Researcher: The target is an antitoxin Xre/MbcA/ParS-like toxin-binding domain-containing protein from an unclassified Rhodanobacter, possibly just one domain of it.

Target sequence: MNNSMSRLSSTPLRAHGSYPAIQCAATAAVLRWAARIDADDAHALNWFRTVQIHELGNKTAAELVRDGAHDEVIRFLEEIIAGCRG

Starting nanobody, numbered sequentially: QVQLQESGGGLVQAGGSLRLSCAASGNISRIYGIGWYRQAPGKEREFVAAILSGGSTNYADSVKGRFTISRDNAKNTVYLQMNSLKPEDTAVYYCASLLQGYWGQGTQVTVSS

Predicted complex (target, then binder):
Amino acid sequence: MNNSMSRLSSTPLRAHGSYPAIQCAATAAVLRWAARIDADDAHALNWFRTVQIHELGNKTAAELVRDGAHDEVIRFLEEIIAGCRG
Amino acid sequence: QVQLQESGGGLVQAGGSLRLSCAASGNISRIYGIGWYRQAPGKEREFVAAILSGGSTNYADSVKGRFTISRDNAKNTVYLQMNSLKPEDTAVYYCASLLQGYWGQGTQVTVSS
């Protein structure tokens, strides 16, 4: 992340999915949910950074958090934890 | 790197039982959430059962009360005990990691009436 400083010269007035503090909290939330499925922190972090989620446009969880879509990742994880009811 | 291998499929009469096994290579069935999925000819693959790393389990409504998922960490193996089988349970059964995208090659279960 270009330390978000490319935004210093402009004022995007809408919610910023790329703010570092918001991304840190969203990342922590996603990883807490993933840890309920896989017990190993290293494997959860590898998944977060590298595994494309087919159901979410083949983006990684990291990409989705950067895009401001961490709630979609958490819902995906909740569906796995609760099982597919259908 | 994880490899998953299913076994235990076969032909069985309706009302019978089978136990499927999912053996994991590497270091892994204790650490990963593992699920069973199935696909009948001409149908989409569907969820059957899952066991999370902490031991919690979930089942599709169509198999609740008949199927039981379990794990033997010493053998690095996840099992699906299938009782009271019905012809509609006929499918190829796959085990897979719930997050990491690893899949086995599948084992055929055929339930005759």
């Amino acid at each position: 992340m270009n330390n978000s400083m490319s935004r210093l010269s402009s004022t995007p007035l809408r919610a910023h999915g790329s703010y570092p503090a918001i991304q840190c909290a969203a990342t922590a939330a996603v990883l807490r949910w993933a840890a309920r499925i896989d017990a190993d922190d290293a494997h959860a972090l590898n998944w977060f950074r590298t595994v494309q989620i087919h159901e979410l446009g083949n983006k990684t969880a990291a990409e989705l958090v950067r895009d401001g879509a961490h709630d979609e990742v958490i819902r995906f994880l909740e569906e796995i934890i609760a099982g597919c009811r259908g | 790197q994880v490899q998953l291998q299913e076994s235990g499929g076969g032909l069985v009469q309706a009302g019978g039982s089978l136990r499927l096994s999912c053996a994991a290579s590497g270091n892994i069935s204790r650490i990963y959430g593992i699920g069973w999925y199935r696909q009948a000819p001409g149908k989409e693959r569907e969820f059957v059962a899952a066991i999370l790393s902490g031991g919690s389990t979930n089942y599709a409504d169509s198999v609740k009360g008949r199927f039981t998922i379990s794990r033997d960490n010493a053998k690095n193996t996840v099992y699906l005990q299938m009782n009271s089988l019905k012809p509609e349970d006929t499918a190829v059964y796959y085990c897979a990691s719930l997050l990491q995208g690893y899949w086995g090659q599948g084992t055929q279960v055929t339930v005759s009436s």

Modeller: Every structure and outcome here is computed, with each effect judged from the predicted interface and nothing measured in a lab.

Researcher: What does Y32L do in the binder's CDR1?

Modeller: Y32 rests against the target's D38 and H43. With leucine, predicted binding is about the same. L32 keeps both contacts, so the ring seems dispensable here, although binder I31 loses touch with target D40. The starting design remains the baseline.

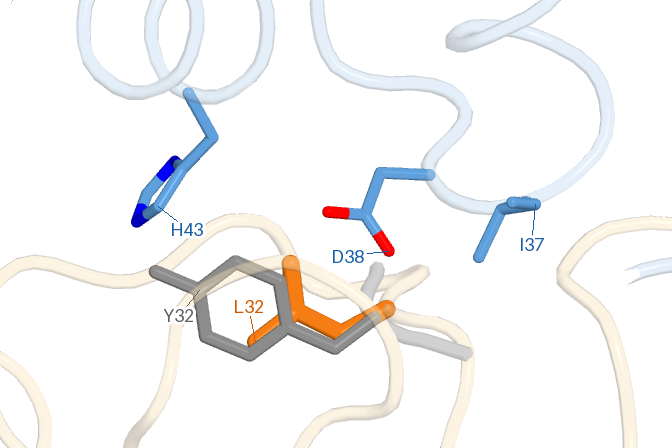
Y32L beside target I37, D38 and H43, with the old side chain gray, the new one orange and target residues blue. These views use one predicted model apiece and draw its polar contacts as dashes; the text goes by what most predictions agree on, which may be fewer bonds.

Researcher: And Y32I?

Modeller: This replaces the same ring against D38 and H43, and it too leaves predicted binding essentially unchanged. Isoleucine reaches both residues, apparently standing in for tyrosine, while binder L99 loses its backbone hydrogen bond to target W47. The baseline stays.

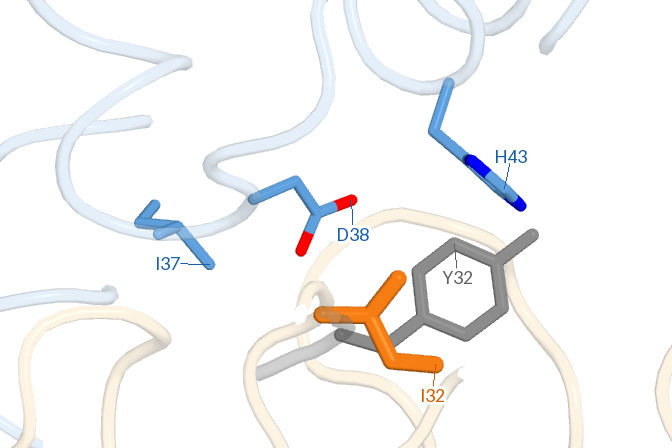
Y32I with target I37, D38 and H43.

Researcher: What about L52Y, in CDR2?

Modeller: L52 lies against two helical target residues, I37 and I81. The variant is a poorer predicted binder. Y52 touches only I37, and the pose shifts: binder Q100 and Y102 pick up target H54, but CDR1 loses backbone hydrogen bonds to target I37 and A39. A polar hydroxyl may sit badly on this hydrophobic patch.

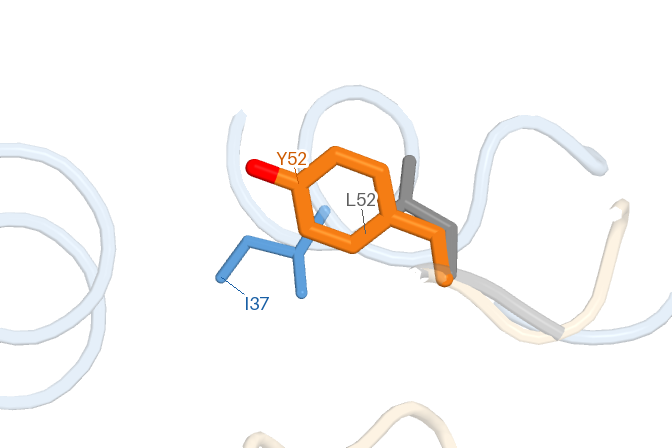
L52Y near target I37, with the old binder laid onto the new pose.

Researcher: How does G33M fare in CDR1?

Modeller: G33 uses its backbone to hydrogen-bond with the target's I37 backbone and with D38. Methionine is predicted to impair binding, and the variant has no reliable pose. With the chains so close, there is probably little room for a long side chain.

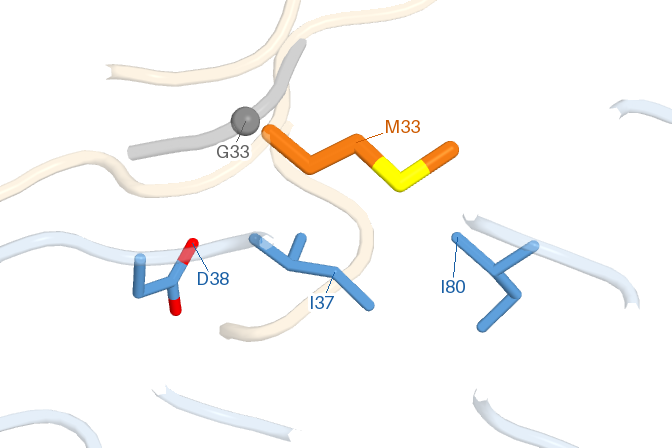
G33M laid onto the baseline pose, with target I37, D38 and I80.

Researcher: And G33K?

Modeller: The same glycine, bonded to I37 and D38, becomes lysine. This is a far poorer predicted binder, again with no trustworthy pose. Lysine might in principle pair with the acidic D38, but it likely crowds the backbone contact and puts a charge by hydrophobic residues.

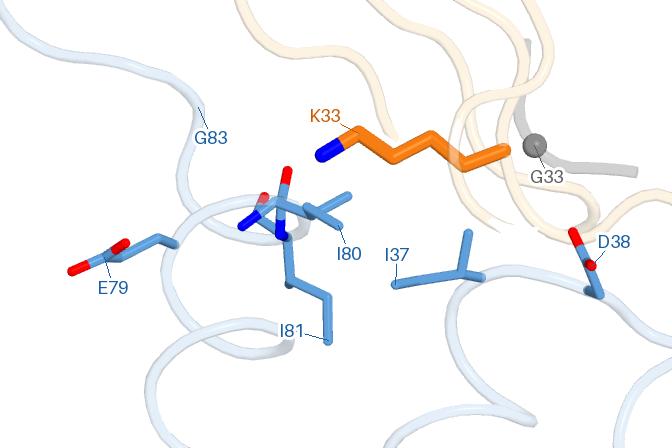
G33K laid onto the baseline pose, with target I37, D38, E79, I80, I81 and G83.

Researcher: What happens with Y32Q and L52W together?

Modeller: Y32 contacts the target's D38 and H43, and L52 its I37 and I81. The pair is predicted to impair binding severely, leaving the placement uncertain. Tryptophan may be too bulky for that patch, but either substitution could be responsible.

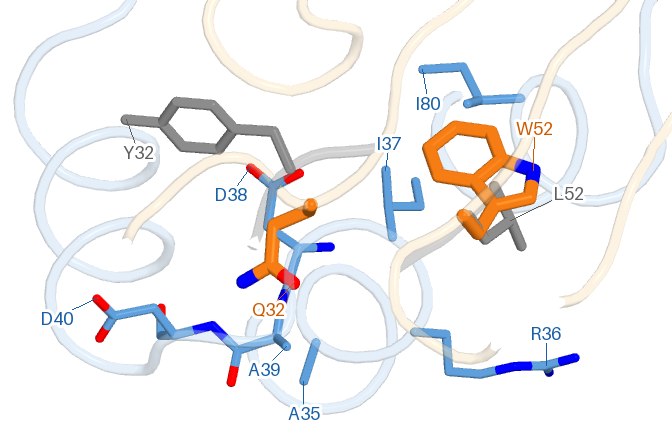
Y32Q and L52W laid onto the baseline pose, with target A35 through D40 and I80.

Researcher: What does L99Y do in CDR3?

Modeller: L99 nestles among the target's A34, I37, D38 and W47, and its backbone hydrogen-bonds to W47. Tyrosine makes a much poorer predicted binder, with no dependable pose. This largely hydrophobic pocket probably cannot take a longer, rigid side chain with a polar tip.

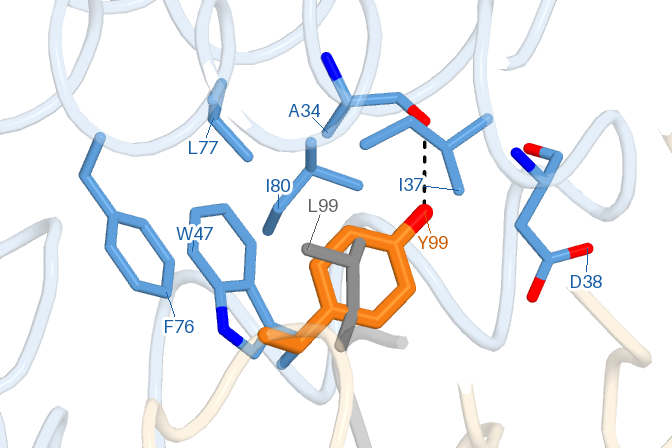
L99Y with target A34, I37, D38, W47, F76, L77 and I80.

Researcher: How about Y32D with Q100Y?

Modeller: Y32 leans on target D38 and H43, while Q100, in CDR3, hydrogen-bonds to D38 and the backbone of H43. Together the substitutions are predicted to improve binding, and this variant becomes the baseline.

Y100 lies against target H43, W47 and V51, and hydrogen-bonds to N46 and the backbones of H43 and W47. Binder L99 also reaches A44. D32, however, loses H43 and sits by the like-charged D38, while binder I31 lets go of A39 and D40, and G33 of D38. The tyrosine's contacts plausibly outweigh these costs, though the pairing leaves the credit unsettled.

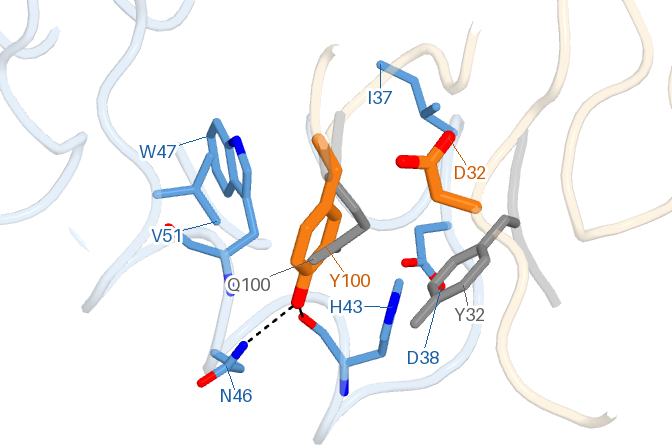
Q100Y and Y32D with target I37, D38, H43, N46, W47 and V51.

Researcher: What does L52F do on that baseline?

Modeller: Here L52 touches only target I37. Phenylalanine gives a better predicted binder and is carried forward. F52 spans I37 and I81, so its larger nonpolar surface seems to cover the patch more fully. It lacks tyrosine's hydroxyl, which may explain their different outcomes, although the baselines differ too.

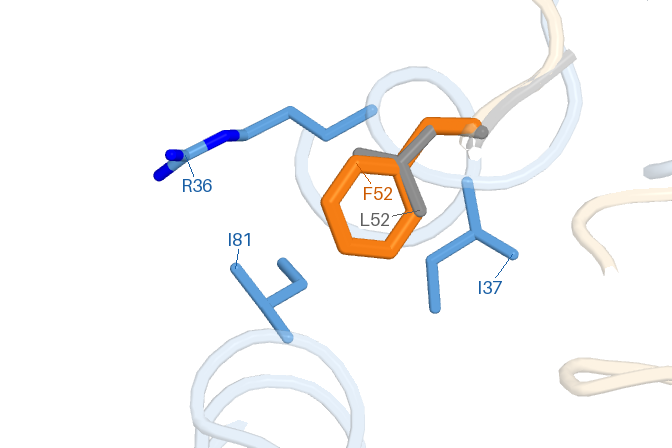
L52F with target R36, I37 and I81.

Researcher: And Y100F?

Modeller: Y100 contacts the target's H43, W47 and V51, with hydrogen bonds to N46 and the H43 and W47 backbones. Removing its hydroxyl is predicted to impair binding, so tyrosine stays. F100 keeps the packing but none of those bonds, suggesting that this site rewards polar anchoring as well as a ring.

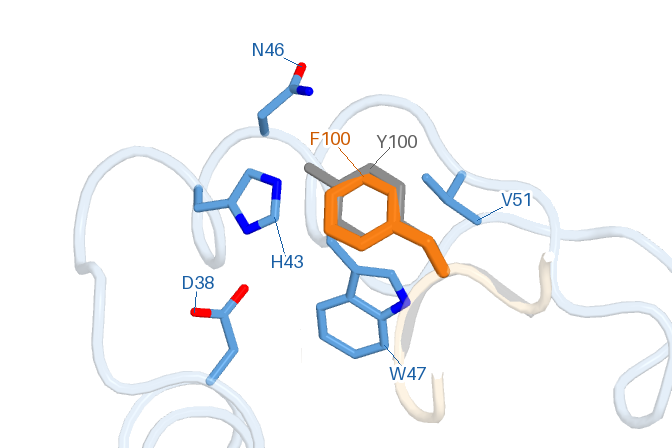
Y100F with target D38, H43, N46, W47 and V51.

Researcher: What about L99Y in this newer baseline?

Modeller: L99 now touches target A44 as well as A34, I37, D38 and W47, and keeps its backbone bond to W47. The variant is again a far poorer predicted binder and cannot be placed with confidence. The substitutions nearby apparently make no room for tyrosine.

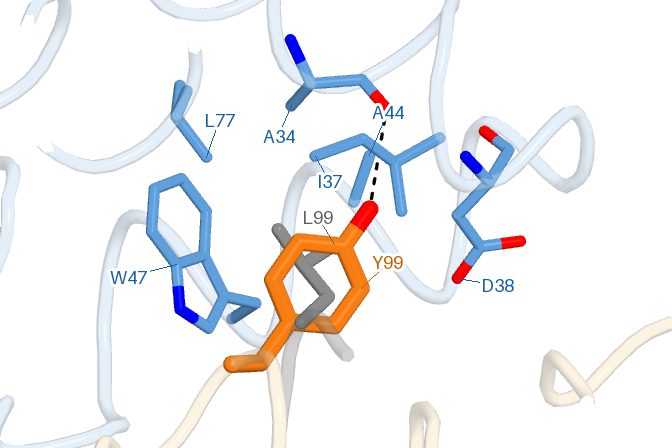
L99Y with target A34, I37, D38, A44, W47 and L77.

Researcher: How does D32I compare?

Modeller: D32 presses against target D38, one negative charge beside another. Isoleucine is predicted to improve binding and joins the baseline. I32 contacts both D38 and H43, binder G33 regains its bond to D38, and Y100 adds one to H43. Isoleucine merely matched tyrosine in the starting design, so relief of charge repulsion is a likely part of this gain.

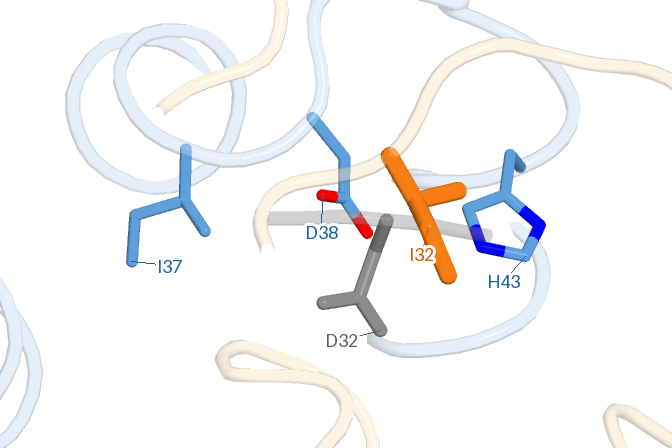
D32I with target I37, D38 and H43.

Researcher: What does L99A do?

Modeller: L99 fills the space among target A34, I37, D38 and W47, with its backbone bonded to W47. Alanine is predicted to impair binding greatly, and no reliable pose emerges. A methyl group probably leaves the pocket underfilled. Taken with tyrosine, this suggests a site that is particular about size and shape.

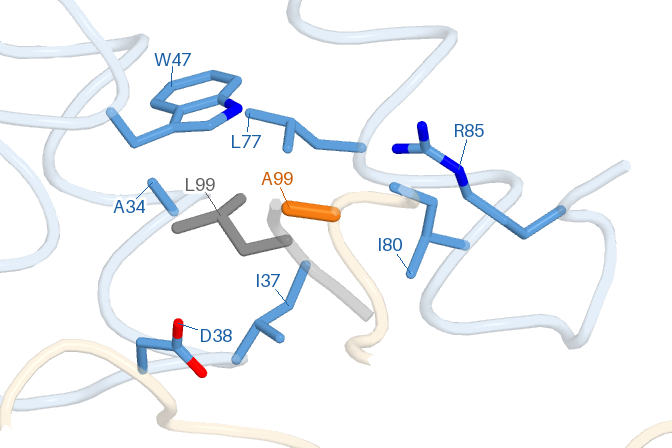
L99A laid onto the baseline pose, with target A34, I37, D38, W47, L77, I80 and R85.

Researcher: What about F52Y combined with Y100R?

Modeller: F52 covers target I37 and I81, while Y100 lies on H43, W47 and V51 and hydrogen-bonds to H43, N46 and W47. The combination is a much poorer predicted binder, with its placement unresolved. Arginine is unlikely to reproduce the tyrosine's fit, and a hydroxyl at 52 may be unwelcome, but their shares cannot be separated.

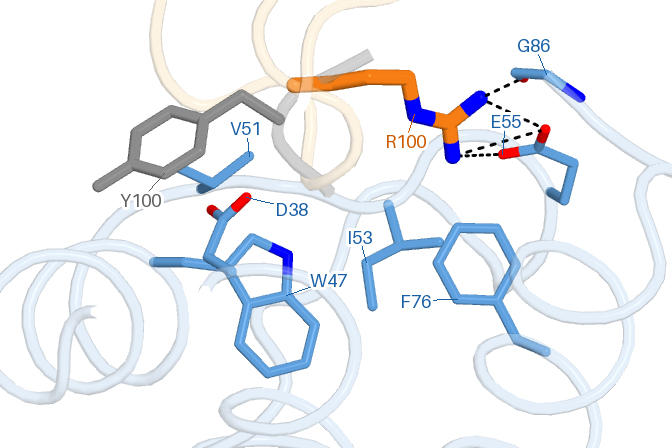
Y100R, from the F52Y and Y100R variant, with target D38, W47, V51, I53, E55, F76 and G86.

Researcher: And F52T with Y100R?

Modeller: These replace the same two rings, one on I37 and I81 and the other on H43, W47 and V51. They are predicted to impair binding sharply, again without a credible pose. Threonine is probably too short to span the isoleucines. Arginine is common to both pairs, but it never appears alone, so its role stays uncertain.

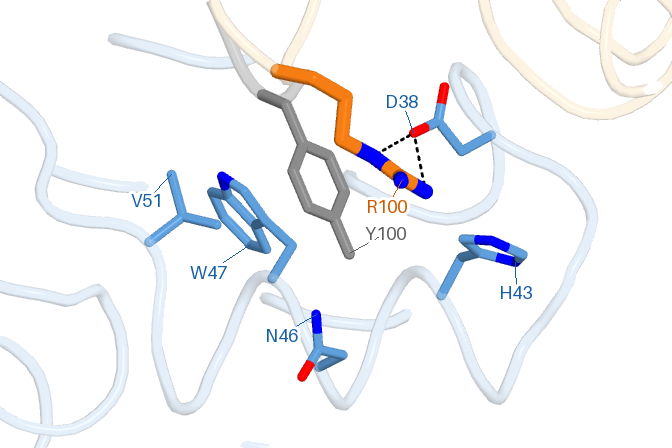
Y100R, from the F52T and Y100R variant, with target D38, H43, N46, W47 and V51.

Researcher: What does I32Y do, restoring the original residue?

Modeller: I32 sits against target D38 and H43. With tyrosine back, the design is a far poorer predicted binder. Y32 touches D38 and D40 instead, and binder S53 gains contact with A39, but binder R30 loses H43 and its salt bridge to D40. The ring may displace R30. Since tyrosine and isoleucine were comparable at the start, the preference here seems to depend on the surrounding residues.

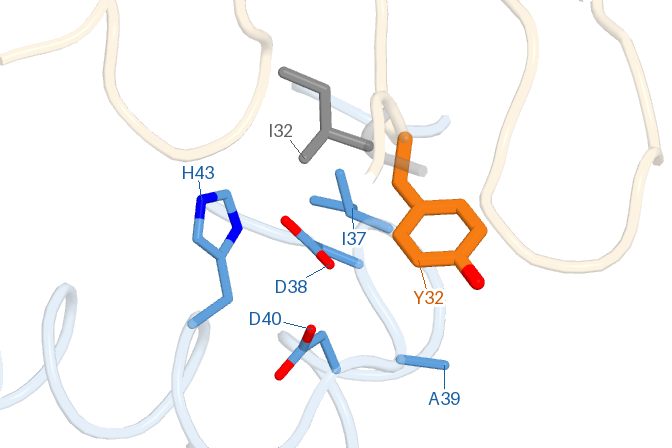
I32Y with target I37, D38, A39, D40 and H43.

Researcher: Which design comes out best overall?

Modeller: The one carrying Y32I, L52F and Q100Y. It is a far better predicted binder than the start, and its interface is modelled with confidence.

Final sequence: QVQLQESGGGLVQAGGSLRLSCAASGNISRIIGIGWYRQAPGKEREFVAAIFSGGSTNYADSVKGRFTISRDNAKNTVYLQMNSLKPEDTAVYYCASLLYGYWGQGTQVTVSS

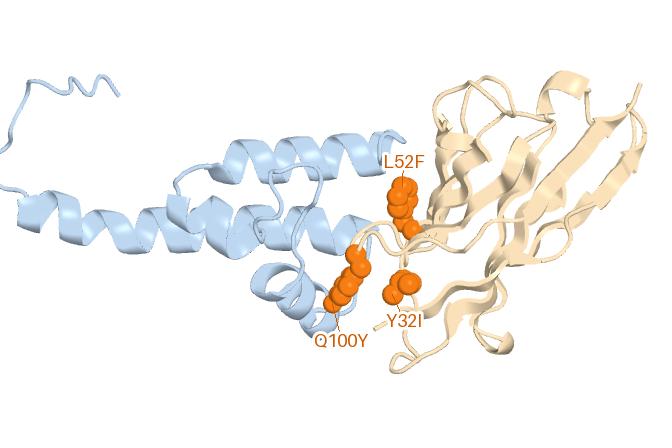
The final complex, with the target pale blue, the binder pale orange and side chains that differ from the start as orange spheres.

Researcher: So what does this target want from a binder?

Modeller: The predictions favor a close fit around the target's I37 and D38. Binder G33 and S53 hydrogen-bond to this stretch, and glycine is preferred at 33 over the long side chains tried. On the hydrophobic surfaces, they favor leucine at 99 among target A34, I37 and W47, and phenylalanine at 52 across I37 and I81, with binder L98 adding contact to I37 and I80.

At 100 they favor tyrosine, whose ring lies on target H43, W47 and V51 and whose hydroxyl appears to anchor it. At 32 they favor compact, uncharged isoleucine, which leaves binder R30 paired with target D40.

They argue against a negative charge beside D38, tyrosine at 52, tyrosine or alanine at 99, and tyrosine at 32 once the other substitutions are in place. Arginine at 100 and tryptophan or threonine at 52 also look unfavorable, though the evidence comes only from paired substitutions.